The target is a DUF3710 domain-containing protein from Streptomyces.

Target sequence: MTRHEVRWQHAGDGYFDLDGLKIPASEGVRLLPIVGGASGAVVAVTAVRGRTAIQLQAFHVSAGRSWDSVRLELLARVRRNGGTAEEFIGRSGPGVQARVPVVTSEGANKVQDVRFVGLDGPGWLLRGTITGTGAVPGSTDAWSCGMFDEVAVKSTALVEPGSSAMELQWPPGEAR

Starting minibinder sequence: MTEEEEEELKEILFVILQLYLIFNKKGFKVKSIEKYDDDNYLLVVRGYNIDGDTFYIYVYFKIN

A model of the two together, with the target as the first chain:
């Protein structure tokens, strides 16, 4: 059961509204915007619970670009960066399980488990990048999977030509 | 939050920002992660390419 398309339903206190995305509120979760460039645009949001994180990104997409094509790009990008990656079929459909070389904050080399999940909608693509304990191969993390399955993406009648990433509103639209 | 828990959170965030760069941007090297003040936490990932152009990604969150 997938509820990624926004409907005009009042969500009450259950969601944080970031304009392009609505993200379910969950106990023990920190939401952290990723802000890029001088414009101050929020280009992604990371949700962290315990030792598991999921980075959520939404994209406007044109004809020919889909989660199928993005999975191929992710496989290639992981391998180009010295990692390994395999496709899998999970609860949310096809995804990518990867081992990605990274550097710790202290400068040590480490191989990080990463799981990519994604979903196509009308004119948009939602991507989740899961890492930490919840991304260990063979695991099924109820929180990160549930988070991804419950995110709502705002579907608009207007598609911006040439735009790839949806810009998100921060702080969330709810009153403080 | 304990000092150990804070350090684990910093490491997760440092990793997720690297993953953002790997899968969304190329050509930048990470320079630093900095804490803004005692009650707020601003992670600034600074980078530059070989041409000297500076790029920033930053994350703001509250500890309290």
């Amino acid at each position: 059961m997938t509820r990624h398309e926004v409907r005009w339903q009042h969500a009450g206190d259950g969601y944080f509204d970031l304009d392009g995305l609505k993200i379910p509120a969950s106990e023990g979760v920190r939401l952290l915007p990723i802000v890029g460039g001088a414009s101050g645009a929020v280009v992604a949001v990371t949700a962290v619970r315990g030792r598991t994180a999921i980075q959520l990104q939404a994209f406007h997409v044109s004809a020919g670009r889909s989660w199928d094509s993005v999975r191929l790009e992710l496989l290639a990008r992981v391998r180009r960066n010295g990692g390994t990656a395999e496709e899998f079929i999970g609860r949310s459909g096809p995804g990518v399980q990867a081992r990605v070389p990274v550097v710790t904050s202290e400068g040590a080399n480490k191989v990080q488990d990463v799981r990519f999940v994604g979903l196509d909608g009308p004119g948009w693509l939602l991507r989740g990048t899961i890492t930490g304990t919840g991304a260990v191969p063979g695991s099924t993390d109820a929180w990160s999977c549930g988070m991804f399955d419950e995110v709502a993406v705002k579907s608009t009648a207007l598609v911006e030509p040439g735009s790839s990433a949806m810009e998100l509103q921060w702080p969330p639209g709810e009153a403080r | 939050m304990t000092e150990e828990e804070e350090e684990e959170l910093k490491e997760i965030l440092f990793v997720i920002l690297q993953l953002y760069l790997i899968f969304n941007k190329k050509g930048f090297k990470v320079k630093s992660i900095e804490k803004y003040d005692d009650d707020n936490y601003l992670l600034v990932v600074r980078g530059y390419n070989i041409d000297g152009d500076t790029f920033y990604i930053y994350v703001y969150f509250k500890i309290n």

All structures and binding effects described here are computed predictions, not measurements.

## Variant 1: positions 20, 24 and 57

With Y20->W/N24->D/I57->Y in place, predicted binding is weaker than for the running best, here the starting design. In the binder's helix, Y20 lies against target V43, Q55 and Q57, whereas tryptophan keeps Q55 and shifts to I34. In the following loop, binder N24 hydrogen-bonds to target Q57 and R127; aspartate forms only a salt bridge with R127. Binder Y57, on the third strand, gains a hydrogen bond to the target's G37 backbone, but this may not repay the lost hold on Q57.

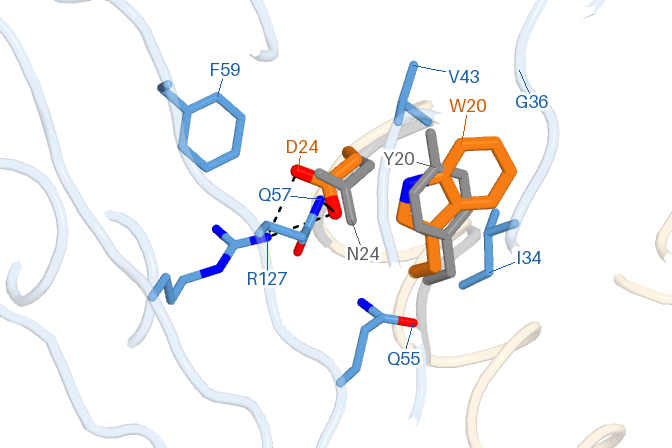
Y20->W and N24->D near target I34, V43, Q55, Q57 and R127, with old side chains gray, new ones orange and target residues blue. Here and below, any dashes link polar atoms that lie close in one sampled model; some don't hold up in repeat predictions, and the text doesn't count them.

## Variant 2: positions 8, 12 and 23

Carrying E8->W/I12->W/F23->Y, the modelled complex appears far less stable than the running best. Originally, binder E8 pairs with target R51, binder I12 rests against that arginine, and binder F23 sits among target L74, R77, V78, V100 and F116. No reliable pose emerges for the variant, so we can only suspect crowding by the tryptophans or a hydroxyl misplaced in a largely nonpolar pocket.

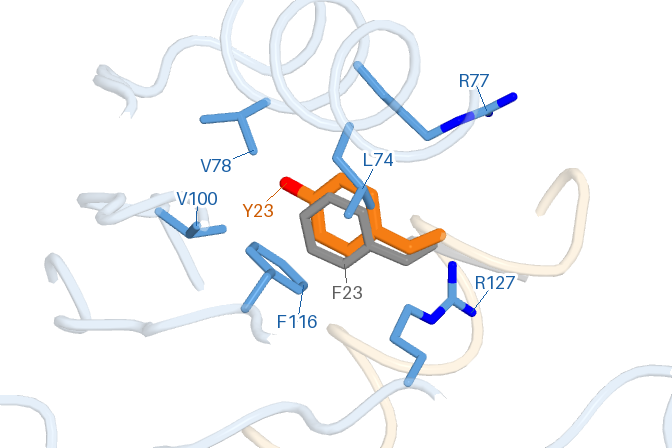
F23->Y among target L74, R77, V78, V100 and F116.

## Variant 3: positions 8, 23 and 61

Swapped into the running best, E8->I/F23->I/F61->T leaves predicted binding about the same. Binder I8 replaces the salt bridge to target R51 with packing. Binder I23 still reaches target L74 and F116 and hydrogen-bonds to R77 through its backbone, while binder T61 only grazes target L32, which phenylalanine leaned on. Neither the salt bridge nor these rings seem indispensable in this combination. The running best stays.

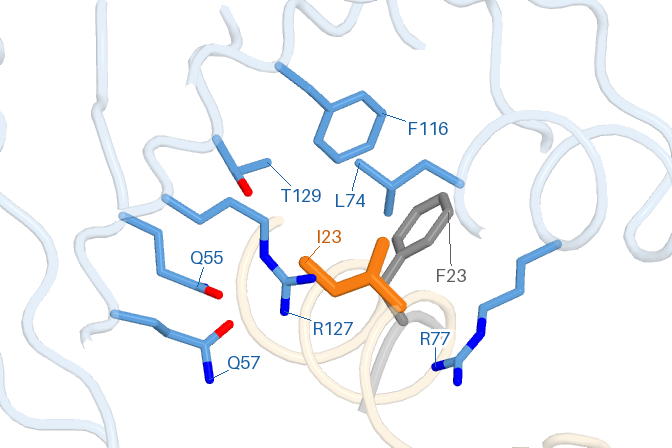
F23->I beside target L74, R77 and F116.

## Variant 4: positions 10, 19 and 61

Under K10->V/L19->M/F61->I, interaction with the target is predicted to be disfavoured. Binder position 10 makes no lasting contact either way, and binder I61 still meets target L32. In mid-helix, M19 keeps leucine's contacts with target V100 and V114 and exchanges T131 for T129; binder F23 loses target V100. These small shifts do not clearly explain the decline, though valine's low helix propensity might contribute.

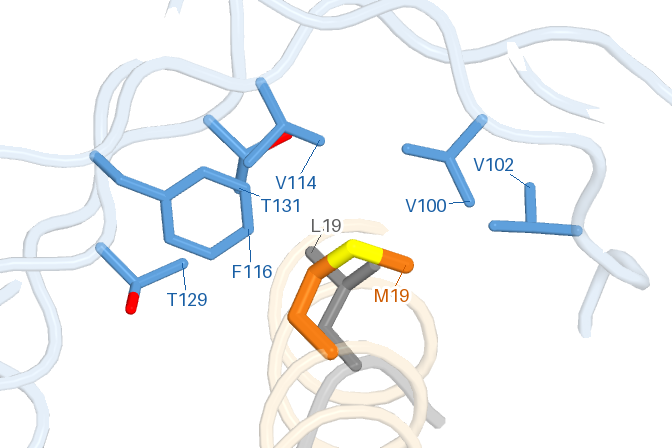
L19->M near target V100, V114, T129 and T131.

## Variant 5: positions 14, 24 and 58

Assessed by prediction, F14->M/N24->W/Y58->M falls far short of the running best and has no dependable pose. The changes touch three separate sites: binder F14 covers target V103 to S105, binder N24 bonds to target Q57 and R127, and binder Y58 pairs backbones with target V35. A bulky indole is unlikely to reproduce asparagine's hydrogen bonds, but its share of the loss is unknown.

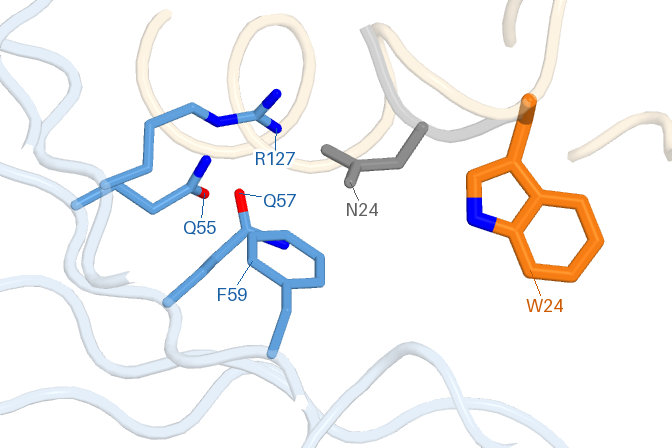
N24->W near target Q57 and R127, with the variant laid onto the earlier design's pose.

## Variant 6: positions 16, 19 and 57

I16->Q/L19->M/I57->V: a better binder in the prediction. Binder I16 merely packs against target T46 and Q55. Glutamine keeps T46, adds A53, and hydrogen-bonds to target Q55, T131 and the backbone of T129. Its amide plausibly suits this polar stretch of sheet, where isoleucine offers no partner. Binder M19 again trades target T131 for T129, and binder V57 settles onto target I34, which isoleucine only brushed.

L19->M also appears in the weaker variant 4, so it does not guarantee a gain, and no change is isolated here. All three are carried forward in the new running best.

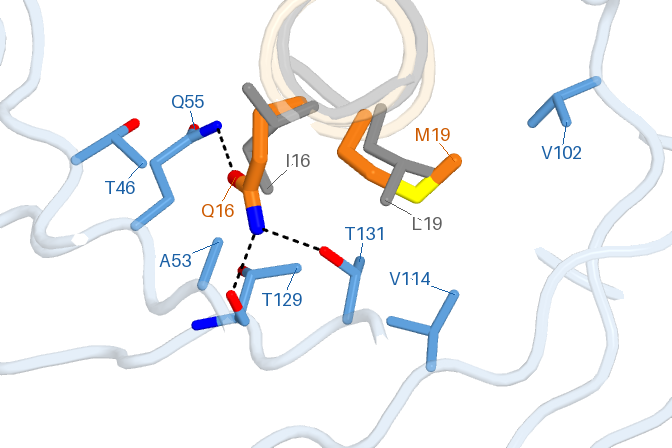
I16->Q and L19->M near target T46, A53, Q55, V114, T129 and T131.

## Variant 7: positions 25, 35 and 58

With K25->G/K35->T/Y58->R in place, predicted binding is stronger than for the running best. Binder G25 keeps the backbone hydrogen bond to target R77, position 35 on the binder's first strand stays off the interface, and binder R58 retains tyrosine's contacts with target V35 and G37. Elsewhere, binder Q16 gains a hydrogen bond to target T46, and the backbone of binder F23 gains one to target R127.

The direct contacts do not explain the improvement. Glycine may ease the turn after the helix, or remove a positive charge near R77. All three changes join the running best.

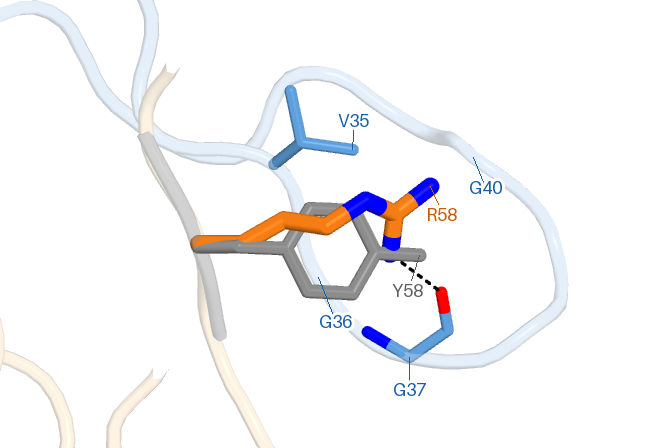
Y58->R beside target V35, G36 and G37.

## Variant 8: positions 11, 13 and 26

Carrying E11->M/L13->N/K26->M, the modelled complex appears far less stable than the running best, and its pose is uncertain. Binder E11 hydrogen-bonds to target S105, binder L13 contacts target L32, and binder K26 hardly reaches target R77. The helix changes put a nonpolar group at a polar site and a polar group at a nonpolar one, either of which could be costly.

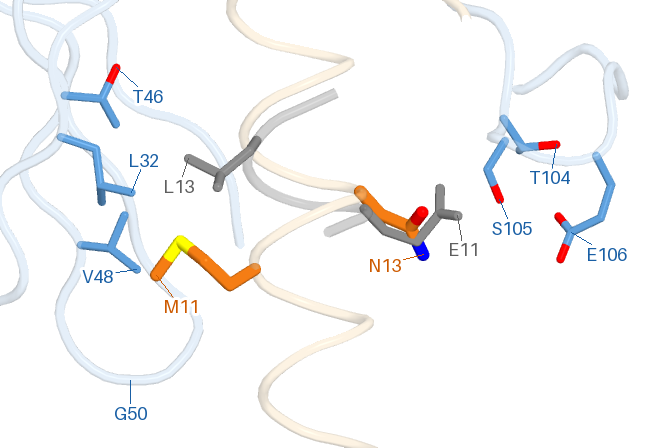
E11->M and L13->N near target S105 and L32, with the variant laid onto the earlier design's pose.

## Variant 9: positions 22, 23 and 54

Swapped into the running best, I22->L/F23->A/T54->E impairs predicted binding. Binder L22 packs against target R77, N81 and V100, where isoleucine made a backbone bond to R77. Binder A23 bonds to target R77 and R127 through its backbone but loses all of phenylalanine's packing. Binder position 54 remains out of contact. Leucine probably cannot make up for the emptied pocket next door.

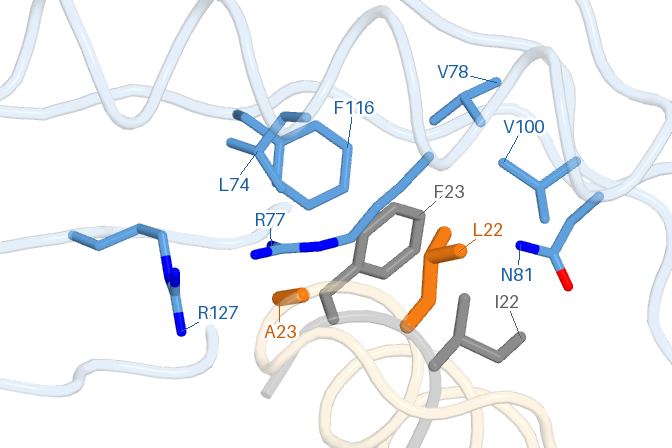
I22->L and F23->A near target L74, R77, N81, V100 and F116.

## Variant 10: positions 24, 56 and 61

Under N24->F/Y56->H/F61->M, interaction with the target is predicted to be strongly disfavoured. Binder F24 gives up the hydrogen bonds to target Q57 and R127 for packing on L74, F116 and R127. Binder H56 loses tyrosine's backbone pairing and other contacts with target G37, while binder M61 moves closer to target L32. The added nonpolar contact seems a poor exchange for hydrogen bonds at two sites.

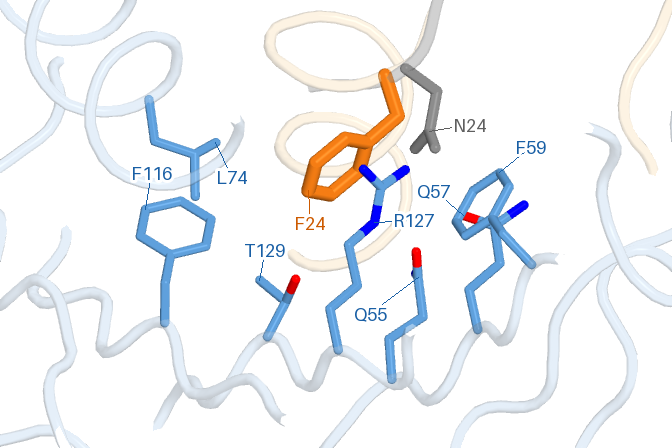
N24->F near target Q57, L74, F116 and R127.

## Variant 11: positions 23, 58 and 61

Assessed by prediction, F23->L/R58->K/F61->I greatly underperforms the running best. Binder L23 touches target L74, F116 and R127 but no longer R77, V78 or V100. Binder K58 keeps only the backbone pairing with target V35, and binder I61 leaves the interface. Since isoleucine at 23 is tolerated in variant 3, a smaller side chain there may not be the whole explanation; the loosened strand could also matter.

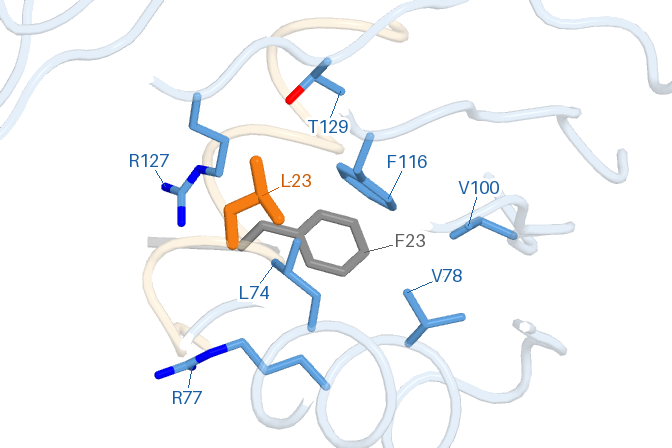
F23->L among target L74, V78, V100, F116 and R127.

## Variant 12: positions 11, 12 and 16

E11->R/I12->L/Q16->M: a much worse binder in the prediction. Binder R11 loses glutamate's hydrogen bonds to target S105, and binder L12 keeps target R51 but moves from V48 toward A53 and T131. Binder M16 packs broadly, including on target A53, Q55 and T131, yet retains only its backbone hydrogen bond to Q55. Filling this space is apparently no substitute for satisfying its polar groups, though the loss at S105 may count too.

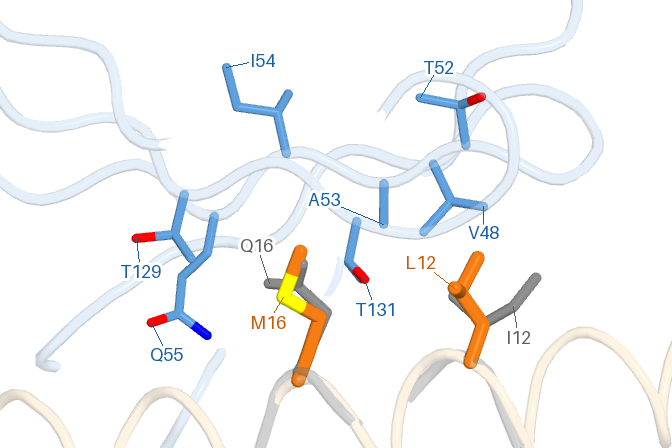
I12->L and Q16->M near target V48, A53, Q55, T129 and T131.

## Variant 13: positions 12, 15 and 62

With I12->K/V15->A/K62->R in place, predicted binding is far weaker than for the running best. Binder K12 keeps isoleucine's packing and bonds to the target's G50 backbone, but brings a positive charge beside target R51. Binder A15 keeps target Q112 and loses T131. Near the binder's end, R62 gains a backbone bond to target R30. Charge repulsion and thinner packing may outweigh the new bonds.

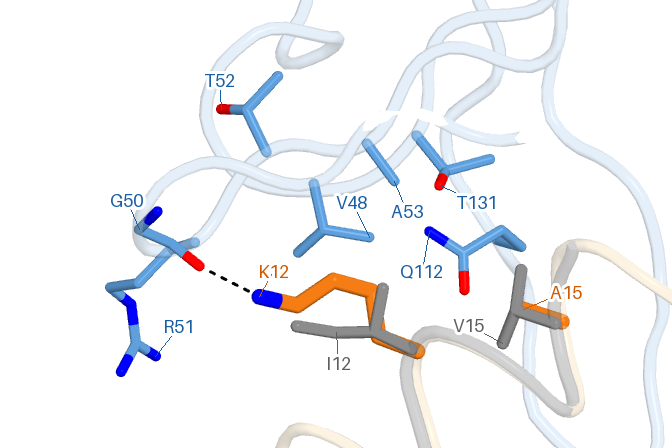
I12->K and V15->A near target G50, R51, Q112 and T131.

## Variant 14: positions 17, 55 and 60

Carrying L17->I/F55->S/Y60->F, the modelled complex appears much less stable than the running best. Binder I17 loses leucine's contact with target I34, and binder S55 loses the ring's contact with target G36 and G37. Binder F60 picks up target V35, where tyrosine only skimmed L32. Glycines leave backbone exposed for a flat ring to cover, which serine is probably too small to do.

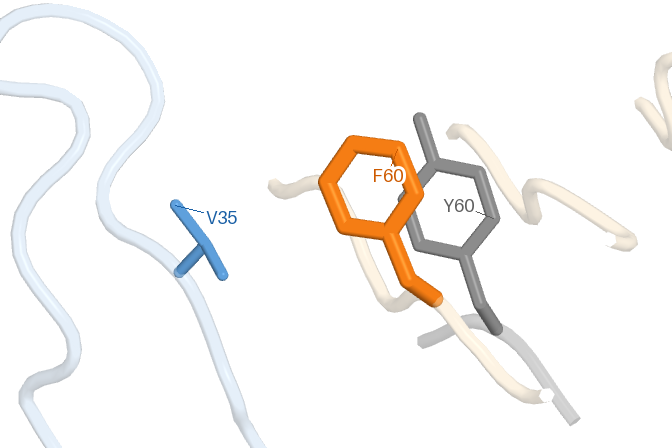
Y60->F beside target V35.

## Variant 15: positions 8, 14 and 17

Swapped into the running best, E8->R/F14->W/L17->F severely impairs predicted binding. Binder R8 turns the salt bridge with target R51 into a meeting of like charges, and binder F17 loses target I34. Binder W14 keeps target S105, adds T104 and bonds to the V103 backbone. As neutral isoleucine at 8 is tolerated in variant 3, repulsion is a likelier cost there than the missing salt bridge.

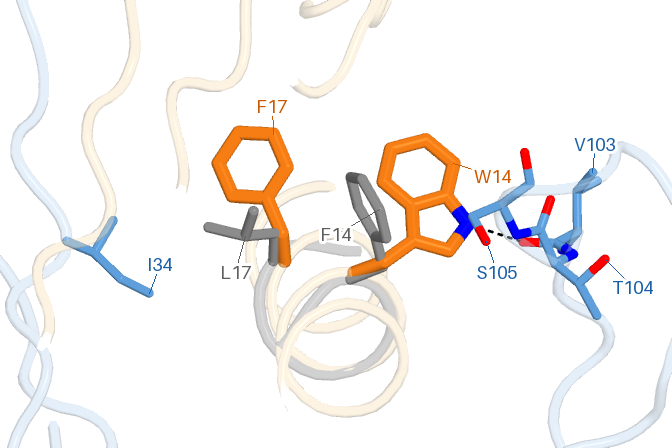
F14->W and L17->F near target I34, V103, T104 and S105.

## Variant 16: positions 8, 18 and 58

Under E8->D/Q18->K/R58->P, interaction with the target is predicted to be heavily disfavoured. Binder D8 keeps the salt bridge with target R51 but not the packing. Binder K18 likewise keeps its bond to the target's V103 backbone but stops packing on V102 and V103. Binder P58 touches target P33 and V35 while losing the hydrogen bonds to V35 and G37. Proline has no backbone NH, which plausibly explains the broken strand pairing.

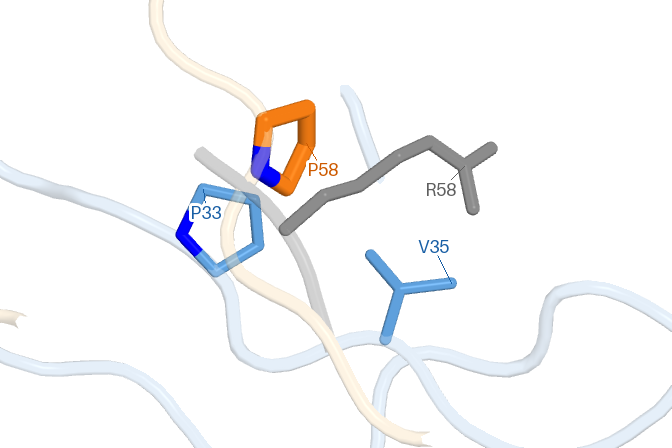
R58->P beside target P33 and V35, with the old binder laid onto the new pose.

## Variant 17: positions 1, 10 and 20

Assessed by prediction, M1->V/K10->P/Y20->R performs far below the running best, with no trustworthy pose. Binder M1 scarcely meets target R30 and binder K10 has no stable contact, whereas binder Y20 lies across target V43, A44, Q55 and Q57. Proline may disrupt the helix even from outside the interface, and arginine may fit poorly in the ring's place.

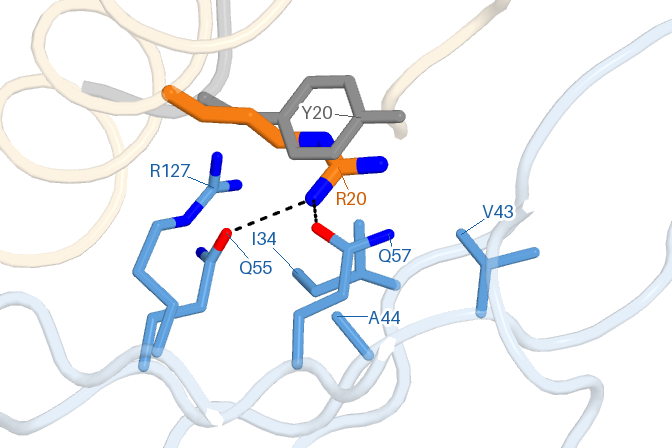
Y20->R near target V43, A44, Q55 and Q57.

## The overall best design

The best design is variant 7, which carries I16->Q/L19->M/K25->G/K35->T/I57->V/Y58->R. It is predicted to bind far better than the starting design, and its modelled interface has high confidence.

Final sequence: MTEEEEEELKEILFVQLQMYLIFNGKGFKVKSIETYDDDNYLLVVRGYNIDGDTFYVRVYFKIN

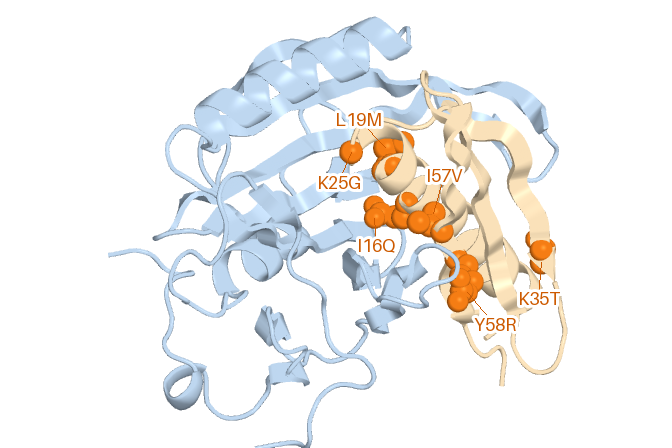
The whole final complex, with the target pale blue, the binder pale orange and side chains that differ from the start as orange spheres.

## What the target wants

The predictions favor a helix across the target's sheet and a strand paired with target V35 and G37. Because changes always come in groups, preferences at single positions remain inferences.

Along the binder's helix, they favor polar side chains facing polar partners: E11 at target S105, Q16 among target T46, Q55 and T131, and Q18 at the target's V103 backbone. Just past the helix, binder N24 bridges target Q57 and R127, and G25 bonds to target R77 through its backbone. Binder position 8 accepts glutamate or isoleucine beside target R51.

Packing comes from binder I12 on target V48 and R51, L13 and L17 on target L32 and I34, V15 on target Q112 and T131, and M19 on target V100 and V114. Rings serve at binder F14, against target S105, and Y20, over target V43 and Q57. Binder position 23 wants a sizeable hydrophobic group, such as phenylalanine, near target L74 and F116. On the strand, the predictions favor rings at binder 55 and 56 against the target's glycine loop, valines at 57 and 59, and an intact backbone NH at 58.

They disfavor designs with positive charge near target R51, proline in the helix or paired strand, alanine at binder 15 or 23, or nonpolar groups replacing the hydrogen-bonding side chains at binder 11, 16 and 24.